Target, a transcriptional regulator from Actinomycetes: MTTYTAKVERSGDRCAVAVPQVSGLFTQGRNLVEEKDKLRRALELYPEIETDPDTAEVVIQMDTPRGEEAATAIARNRALVVEKEAAAAAMVRAARHLVDRGLAYCDTAVLLGISHQRVAQLIYG

Starting design, a 94-residue minibinder: SSPIEAFLNEMRYYFRKLGLLPQVIRKAESELNTYLTEAFKGEAEGDKELALKAALGVFNISVIVAGLSKEEAFEILRNYFSEELVSRVKKARQ

Predicted structure:
Amino acid sequence: MTTYTAKVERSGDRCAVAVPQVSGLFTQGRNLVEEKDKLRRALELYPEIETDPDTAEVVIQMDTPRGEEAATAIARNRALVVEKEAAAAAMVRAARHLVDRGLAYCDTAVLLGISHQRVAQLIYG
Amino acid sequence: SSPIEAFLNEMRYYFRKLGLLPQVIRKAESELNTYLTEAFKGEAEGDKELALKAALGVFNISVIVAGLSKEEAFEILRNYFSEELVSRVKKARQ
């Protein structure tokens, strides 16, 4: 018995569904029940991967709470948090690179669009 | 235009008819481009296994994503690939 993970991305009133373990196995639909059925039947077109589609398990993976509107809001908020952390790390790397190349803190601050006090904070702590 | 673009244009009719999300369309076109490229390369170089694997990829997306019946997918493939290759795809997917 093989278990396939179907990753779901909500977009408005529909969902894009993909099975990363199987190249080309992706679709869309309005509800998860129909999507599980579609994916299970589609495994019939991959006999080299799944020899018995009737016994295959398709598990839906959403990384957010139930409720499609709430899940979308949480996903957008998580993406903002991740991007904010990535941007902060990128600013630290950029400040260190510029200062290591010999730019003064004030020139570094102008280039990065921040105060030179902020440059010192990024580098030291 | 190129055979790949001609194939993609045929598929876009079905994608629009089904109302596919833009990200699904982009993924389908990207994967079709890869499979079609590999299938034509396999035929040109005499690599029958590459050609078959790639053509099966094209067939699977046509059925799964574009919603074609198996027979409709075979008919479209005949316009782009040799009868030998299509026959092998048909045998593999009976």
């Amino acid at each position: 018995m093989t278990t396939y993970t179907a990753k779901v991305e909500r977009s408005g009133d529909r969902c894009a569904v993909a099975v990363p373990q199987v190249s080309g196995l992706f679709t869309q639909g309005r509800n998860l029940v129909e999507e599980k059925d579609k994916l299970r039947r589609a495994l019939e077109l991959y006999p080299e991967i799944e020899t018995d589609p009737d016994t295959a398990e398709v598990v839906i993976q959403m990384d957010t709470p139930r409720g499609e509107e709430a899940a979308t809001a949480i996903a957008r908020n998580r993406a903002l948090v991740v991007e904010k952390e990535a941007a902060a790390a990128a600013m630290v790397r950029a400040a260190r690179h510029l200062v290591d190349r010999g730019l003064a803190y004030c020139d570094t601050a102008v280039l990065l669009g921040i105060s030179h006090q902020r440059v010192a904070q990024l580098i030291y702590g | 235009s190129s055979p790949i673009e001609a194939f993609l244009n045929e598929m876009r009719y079905y994608f629009r008819k089904l109302g596919l999300l833009p990200q699904v369309i982009r993924k389908a076109e990207s994967e079709l481009n890869t499979y079609l490229t590999e299938a034509f390369k396999g035929e040109a170089e005499g690599d029958k296994e590459l050609a078959l694997k790639a053509a099966l990829g094209v067939f699977n997306i046509s059925v799964i994503v574009a919603g074609l019946s198996k027979e409709e997918a075979f008919e479209i493939l005949r316009n782009y690939f040799s009868e030998e290759l299509v026959s092998r795809v048909k045998k593999a997917r009976q």

The site spans a strand surface bearing the target's Ala16, Phe26 and Gln28, a loop from Ser23 to Leu25, and a neighboring patch around Ala42, Leu45, Tyr46 and Glu48. The binder meets it with the loop around its Leu21, its second and third helices, and Arg93 in its fifth helix. All structures and binding changes here come from a computer model that assesses predicted interfaces, and none is measured. The working design is the best so far, and each mutant is made from it and compared with it.

## Positions 20 and 28

What happens when the binder's Leu20 goes to Thr and Ala28 to Leu? Predicted affinity decreases sharply, and the model cannot place the mutant with confidence. In the starting design, loop residue Leu20 rests on the target's Gln28, while Ala28 in the second helix lies against the target's Phe26. Threonine offers less nonpolar surface and leucine needs more room than alanine, so either could be responsible.

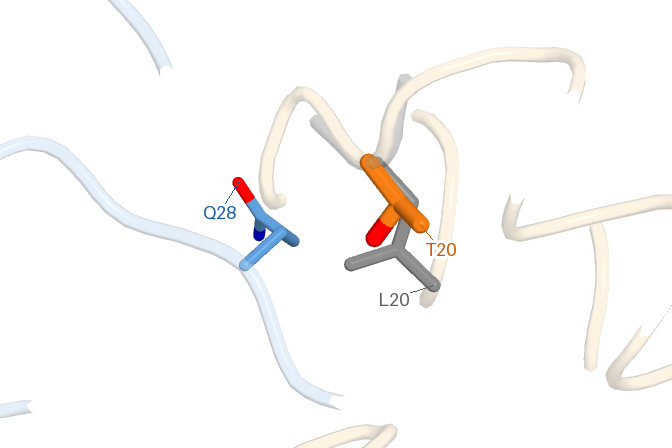
Leu20 to Thr beside the target's Gln28, with the old side chain gray, the new one orange and target residues blue. Here and below, any dashes link polar atoms that lie close in one sampled model; the description keeps to bonds found in a majority of the models.

## Positions 27, 28, 59 and 60

How does the binder fare with Lys27 to Ala, Ala28 to Tyr, Phe59 to Ser and Asn60 to Ser? There is a large decrease in predicted affinity, with no reliable pose. The original Lys27 and Ala28 both touch the target's Phe26. In the third helix, Phe59 grazes the target's Leu45, and Asn60 hydrogen-bonds to that residue's backbone. Shortening side chains may remove support while tyrosine crowds the interface, but these effects cannot be separated.

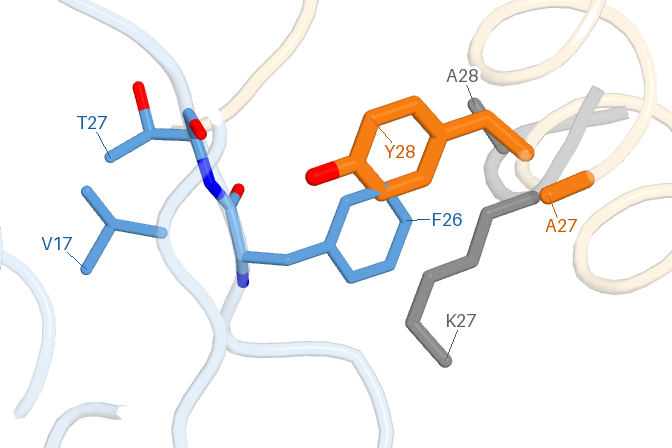
Ala28 to Tyr and Lys27 to Ala, laid onto the earlier design's pose, near the target's Val17, Phe26 and Thr27.

## Positions 21 and 93

What follows from changing the binder's Leu21 to Ile and Arg93 to Leu? Predicted affinity plainly decreases, and the binding arrangement becomes uncertain. Leu21 lies across the target's Ser11, Arg14, Ala16 and Gln28. Arg93 forms a salt bridge with the target's Glu48 and a hydrogen bond to its Leu45 backbone. A leucine side chain can do neither, which may explain the loss, though the loop mutation could contribute.

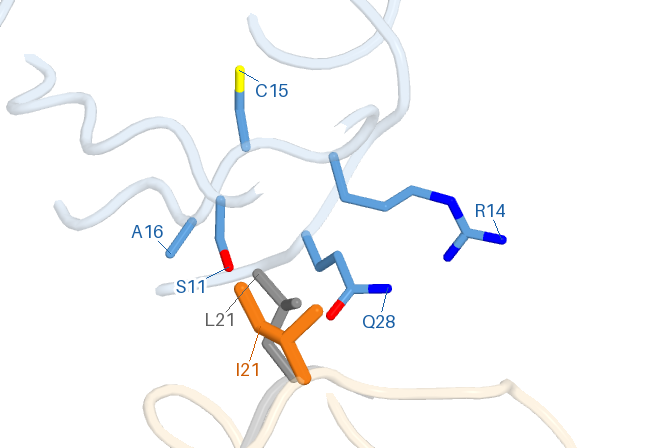
Leu21 to Ile among the target's Ser11, Arg14, Cys15, Ala16 and Gln28.

## Position 59

Does Phe59 to Leu, in the binder's third helix, make a difference? Predicted affinity stays about the same. Phenylalanine only brushes the target's Leu45, and leucine makes no lasting contact with the target, so the ring appears to add little to the interface.

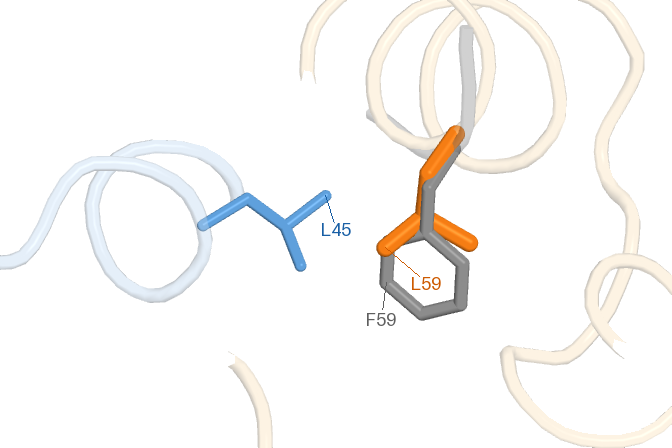
Phe59 to Leu near the target's Leu45.

## Position 24

What does Val24 to Ile do in the binder's second helix? It leaves predicted affinity essentially unchanged. Isoleucine keeps valine's contacts with the target's Ala16 and Phe26 and also reaches its Thr27. There seems to be room for the extra carbon, but little reward for it.

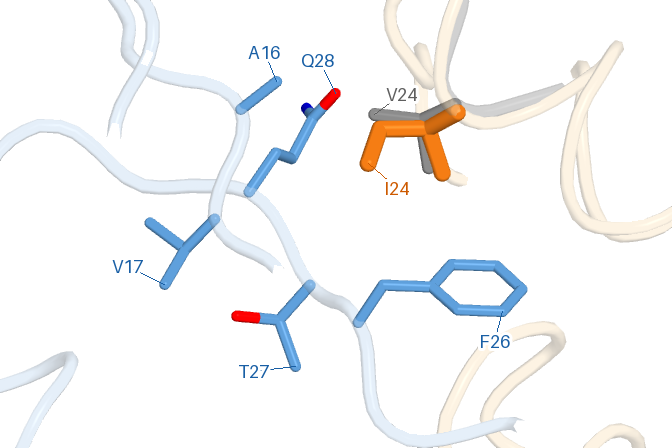
Val24 to Ile with the target's Ala16, Val17, Phe26, Thr27 and Gln28.

## Position 31

What if the binder's Glu31 becomes Gln? No clear change in predicted affinity results. This second-helix residue still lies on the target's Phe26, but its hydrogen bond moves from the target's Gly24 backbone to Ser23, and the binder's Val24 loses touch with Phe26. The negative charge seems dispensable when a similar polar group takes its place.

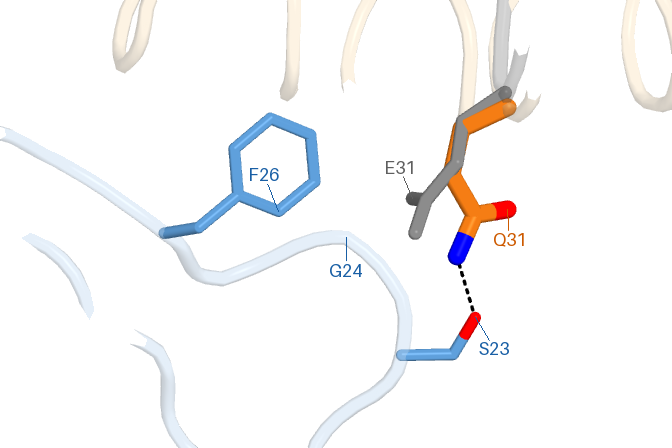
Glu31 to Gln beside the target's Ser23, Gly24 and Phe26.

## Position 27

How does Lys27 to Trp, in the binder's second helix, affect binding? Predicted affinity increases greatly, and this mutant becomes the working design. Lysine touches only the target's Phe26, whereas tryptophan also spreads over its Glu9, Ala16, Val17 and Ala18. The broad, flat ring probably gains by covering nonpolar strand surface that a thin, charged side chain leaves exposed.

Nearby contacts shift too. The binder's Leu21 reaches the target's Cys15, and its Glu31 bonds to the target's Ser23 instead of Gly24. The binder's Val24 and Ala28 no longer press on the target's Phe26.

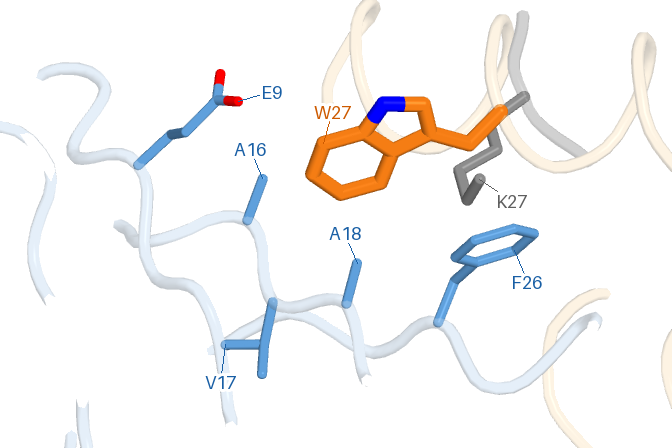
Lys27 to Trp against the target's Glu9, Ala16, Val17, Ala18 and Phe26.

## Positions 60 and 93

What comes of pairing Asn60 to Arg with Arg93 to Leu in the binder? A clear increase in predicted affinity follows, and both mutations join the working design. Arg60 keeps asparagine's hydrogen bond to the target's Leu45 backbone and its contact with Tyr46, while adding packing against Leu45 and a salt bridge to Glu48. Leu93 gives up the old arginine's polar bonds but still touches the target's Leu45.

In effect, the salt bridge moves from the binder's fifth helix to its third. That may be why Leu93 is accepted here, since the earlier mutant carrying it had no replacement partner for the target's Glu48.

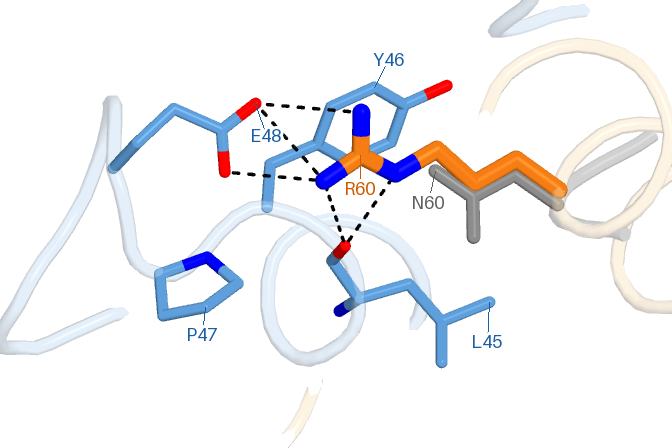
Asn60 to Arg with the target's Leu45, Tyr46, Pro47 and Glu48.

## Positions 20, 31, 61 and 64

Where do Leu20 to Tyr, Glu31 to Asp, Ile61 to Val and Ile64 to Thr take the binder? They bring a steep decrease in predicted affinity. Tyr20 still meets the target's Gln28 and Val61 its Gly24, while Asp31 keeps a bond to the target's Gly24 backbone but loses the one to Ser23.

In the third helix, Ile64 sits among the target's Leu25, Ala42, Leu45 and Tyr46, and threonine no longer reaches Leu25 or Tyr46. A smaller, polar residue in this nonpolar pocket is a plausible cause, though it is not tested alone. New hydrogen bonds from the binder's Gln23 and Tyr35 do not rescue the mutant.

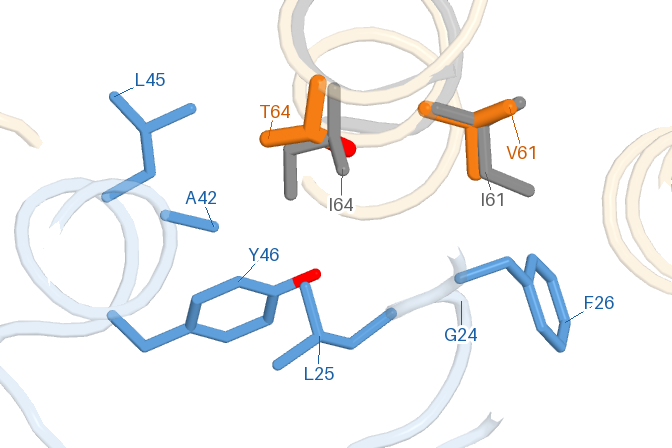
Ile64 to Thr and Ile61 to Val near the target's Gly24, Leu25, Phe26, Ala42, Leu45 and Tyr46.

## Positions 57 and 65

What is the effect of Gly57 to Ile and Val65 to Thr in the binder's third helix? Predicted affinity holds roughly level, so the pair is not adopted at this point. Ile57 reaches the target's Gly24, where glycine has no steady contact. Thr65 keeps valine's contact with the target's Phe26, hydrogen-bonds to its backbone and touches Thr27 and Gln28. Meanwhile the binder's loop loses contacts with the target's Arg14, Cys15 and Gln28, which may offset those gains.

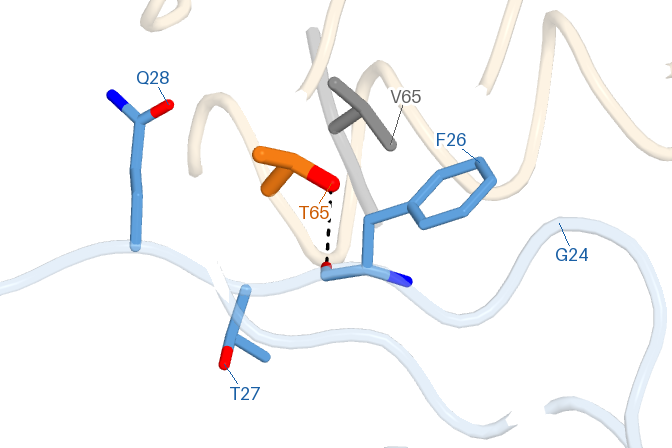
Val65 to Thr beside the target's Gly24, Phe26, Thr27 and Gln28.

## Positions 20 and 64

How do Leu20 to Tyr and Ile64 to Phe work together in the binder? Predicted affinity decreases by a wide margin. Tyr20 retains the contact with the target's Gln28. Phe64 stays on the target's Leu25 and Ala42 but trades Leu45 and Tyr46 for Thr27 and Lys38, suggesting that the ring fits the pocket poorly. However, this mutant shares Tyr20 with the Thr64 mutant, so tyrosine could contribute to both losses.

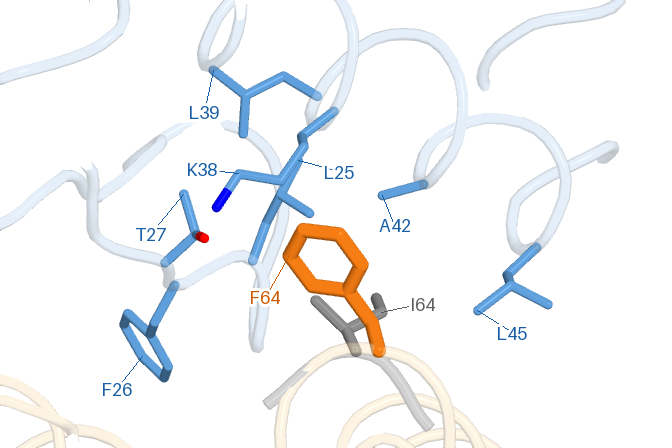
Ile64 to Phe among the target's Leu25, Phe26, Thr27, Lys38, Leu39, Ala42 and Leu45.

## Position 63

Does the binder respond to Val63 to Ile in its third helix? Predicted affinity barely moves. Both side chains rest on the target's Leu45, and the binder's Leu93 now also touches the target's Pro47. Either branched, nonpolar residue seems adequate, and valine stays.

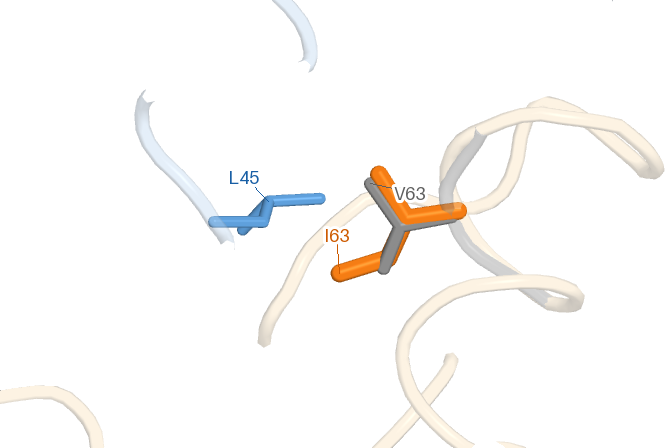
Val63 to Ile next to the target's Leu45.

## Positions 21, 42, 57 and 65

What happens with Leu21 to Ile, Gly42 to Ala, Gly57 to Ile and Val65 to Thr in the binder? Predicted affinity clearly increases, and all of them enter the working design. Ile21 keeps leucine's contacts, including the backbone hydrogen bond to the target's Gln28. Ile57 now touches the target's Ser23, and Thr65 replaces packing on the target's Phe26 with a hydrogen bond to its backbone.

Because Ile57 and Thr65 were neutral as a pair, the gain seems to need Ile21, Ala42 or both. The binder's Ala42 has no stable contact with the target, but alanine favors helices more than glycine does and may steady the second helix. The contacts alone do not settle the cause.

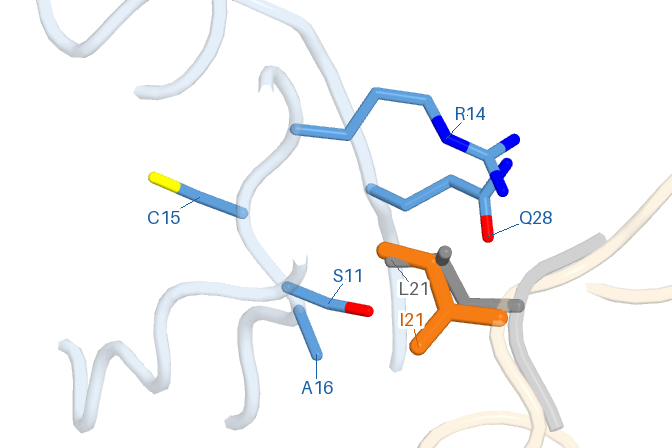
Leu21 to Ile against the target's Ser11, Arg14, Cys15, Ala16 and Gln28.

## Position 28

What does Ala28 to Phe do in the binder's second helix? It causes a large decrease in predicted affinity. Alanine now only skims the target's Phe26, and phenylalanine packs against it. But the binder's loop rearranges: Gly19 loses its backbone bond to the target's Arg14, and Ile21 leaves Arg14 and Cys15. Bulk here probably pushes the binder out of position, which would also fit the earlier mutants carrying leucine or tyrosine at 28.

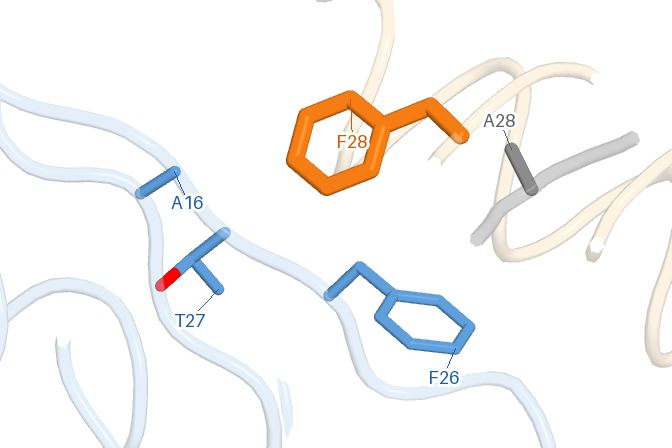
Ala28 to Phe near the target's Ala16, Phe26 and Thr27.

## Positions 19, 21, 24 and 64

How does the binder take Gly19 to Asn, Ile21 to Lys, Val24 to Pro and Ile64 to Tyr? Its predicted affinity decreases heavily, and no trustworthy pose emerges. Replacing Gly19 may strain the loop that bonds to the target's Arg14, and lysine brings positive charge near that same arginine. Proline could distort the helix where Val24 meets the target's Ala16, and tyrosine may overfill the pocket that holds Ile64. Any of these might be enough.

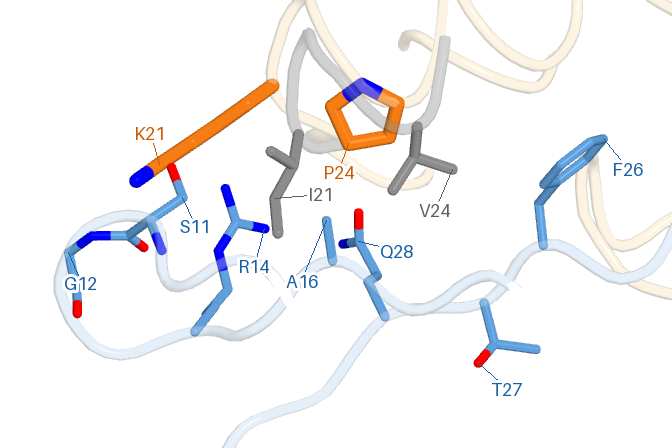
Ile21 to Lys and Val24 to Pro, laid onto the earlier design's pose, near the target's Ser11, Gly12, Arg14, Ala16, Phe26, Thr27 and Gln28.

## Positions 21, 31, 61 and 65

What results from the binder mutations Ile21 to Gln, Glu31 to His, Ile61 to Gln and Thr65 to Ile? The decrease in predicted affinity is large. Gln21 gains a hydrogen bond to the target's Ser11 backbone but no longer covers its Cys15 and Ala16. His31 preserves glutamate's contacts, Gln61 adds a bond to the target's Gly24 backbone, and Ile65 swaps the bond to the target's Phe26 backbone for packing. New hydrogen bonds may not repay the lost nonpolar cover, since polar groups must shed water to form them, but no single mutation can be blamed.

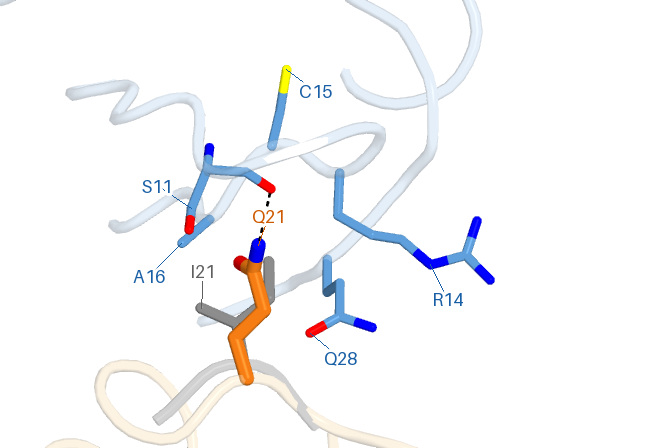
Ile21 to Gln with the target's Ser11, Arg14, Cys15, Ala16 and Gln28.

## The resulting design

The best design overall carries Leu21 to Ile, Lys27 to Trp, Gly42 to Ala, Gly57 to Ile, Asn60 to Arg, Val65 to Thr and Arg93 to Leu. Its predicted affinity is far above that of the starting design, and its interface is modelled with confidence.

Its sequence: SSPIEAFLNEMRYYFRKLGLIPQVIRWAESELNTYLTEAFKAEAEGDKELALKAALIVFRISVITAGLSKEEAFEILRNYFSEELVSRVKKALQ

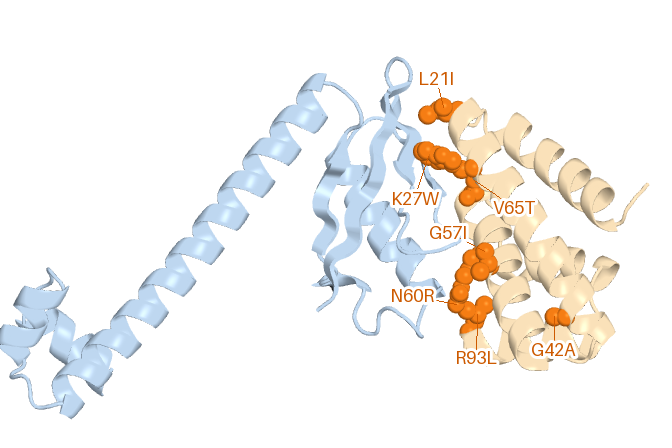
The whole final complex, with the target pale blue, the binder pale orange and side chains that differ from the start as orange spheres.

## What this target wants

Above all, the predictions favor tryptophan at binder position 27, covering the target's strands from Ala16 and Ala18 to Phe26. Alanine at binder position 28 leaves the room that larger side chains seem to lack. Evidence from combined mutations also favors branched, nonpolar residues at binder positions 21, on the strands, and 64, in the pocket beside the target's Leu25 and Leu45.

The favored polar anchors are an arginine reaching the target's Glu48 and Leu45 backbone, here from binder position 60, and the binder loop's backbone bonds to the target's Arg14 and Gln28. Binder residues 31 and 65 supply hydrogen bonds to the target's Gly24 and Phe26 backbone. Conservative swaps at binder positions 24, 31, 59 and 63 can be neutral.

The predictions argue most directly against bulk at binder position 28. Less certainly, they discourage polar residues at 21, polar or aromatic residues at 64, replacing Leu20, and leaving the target's Glu48 without a charged partner.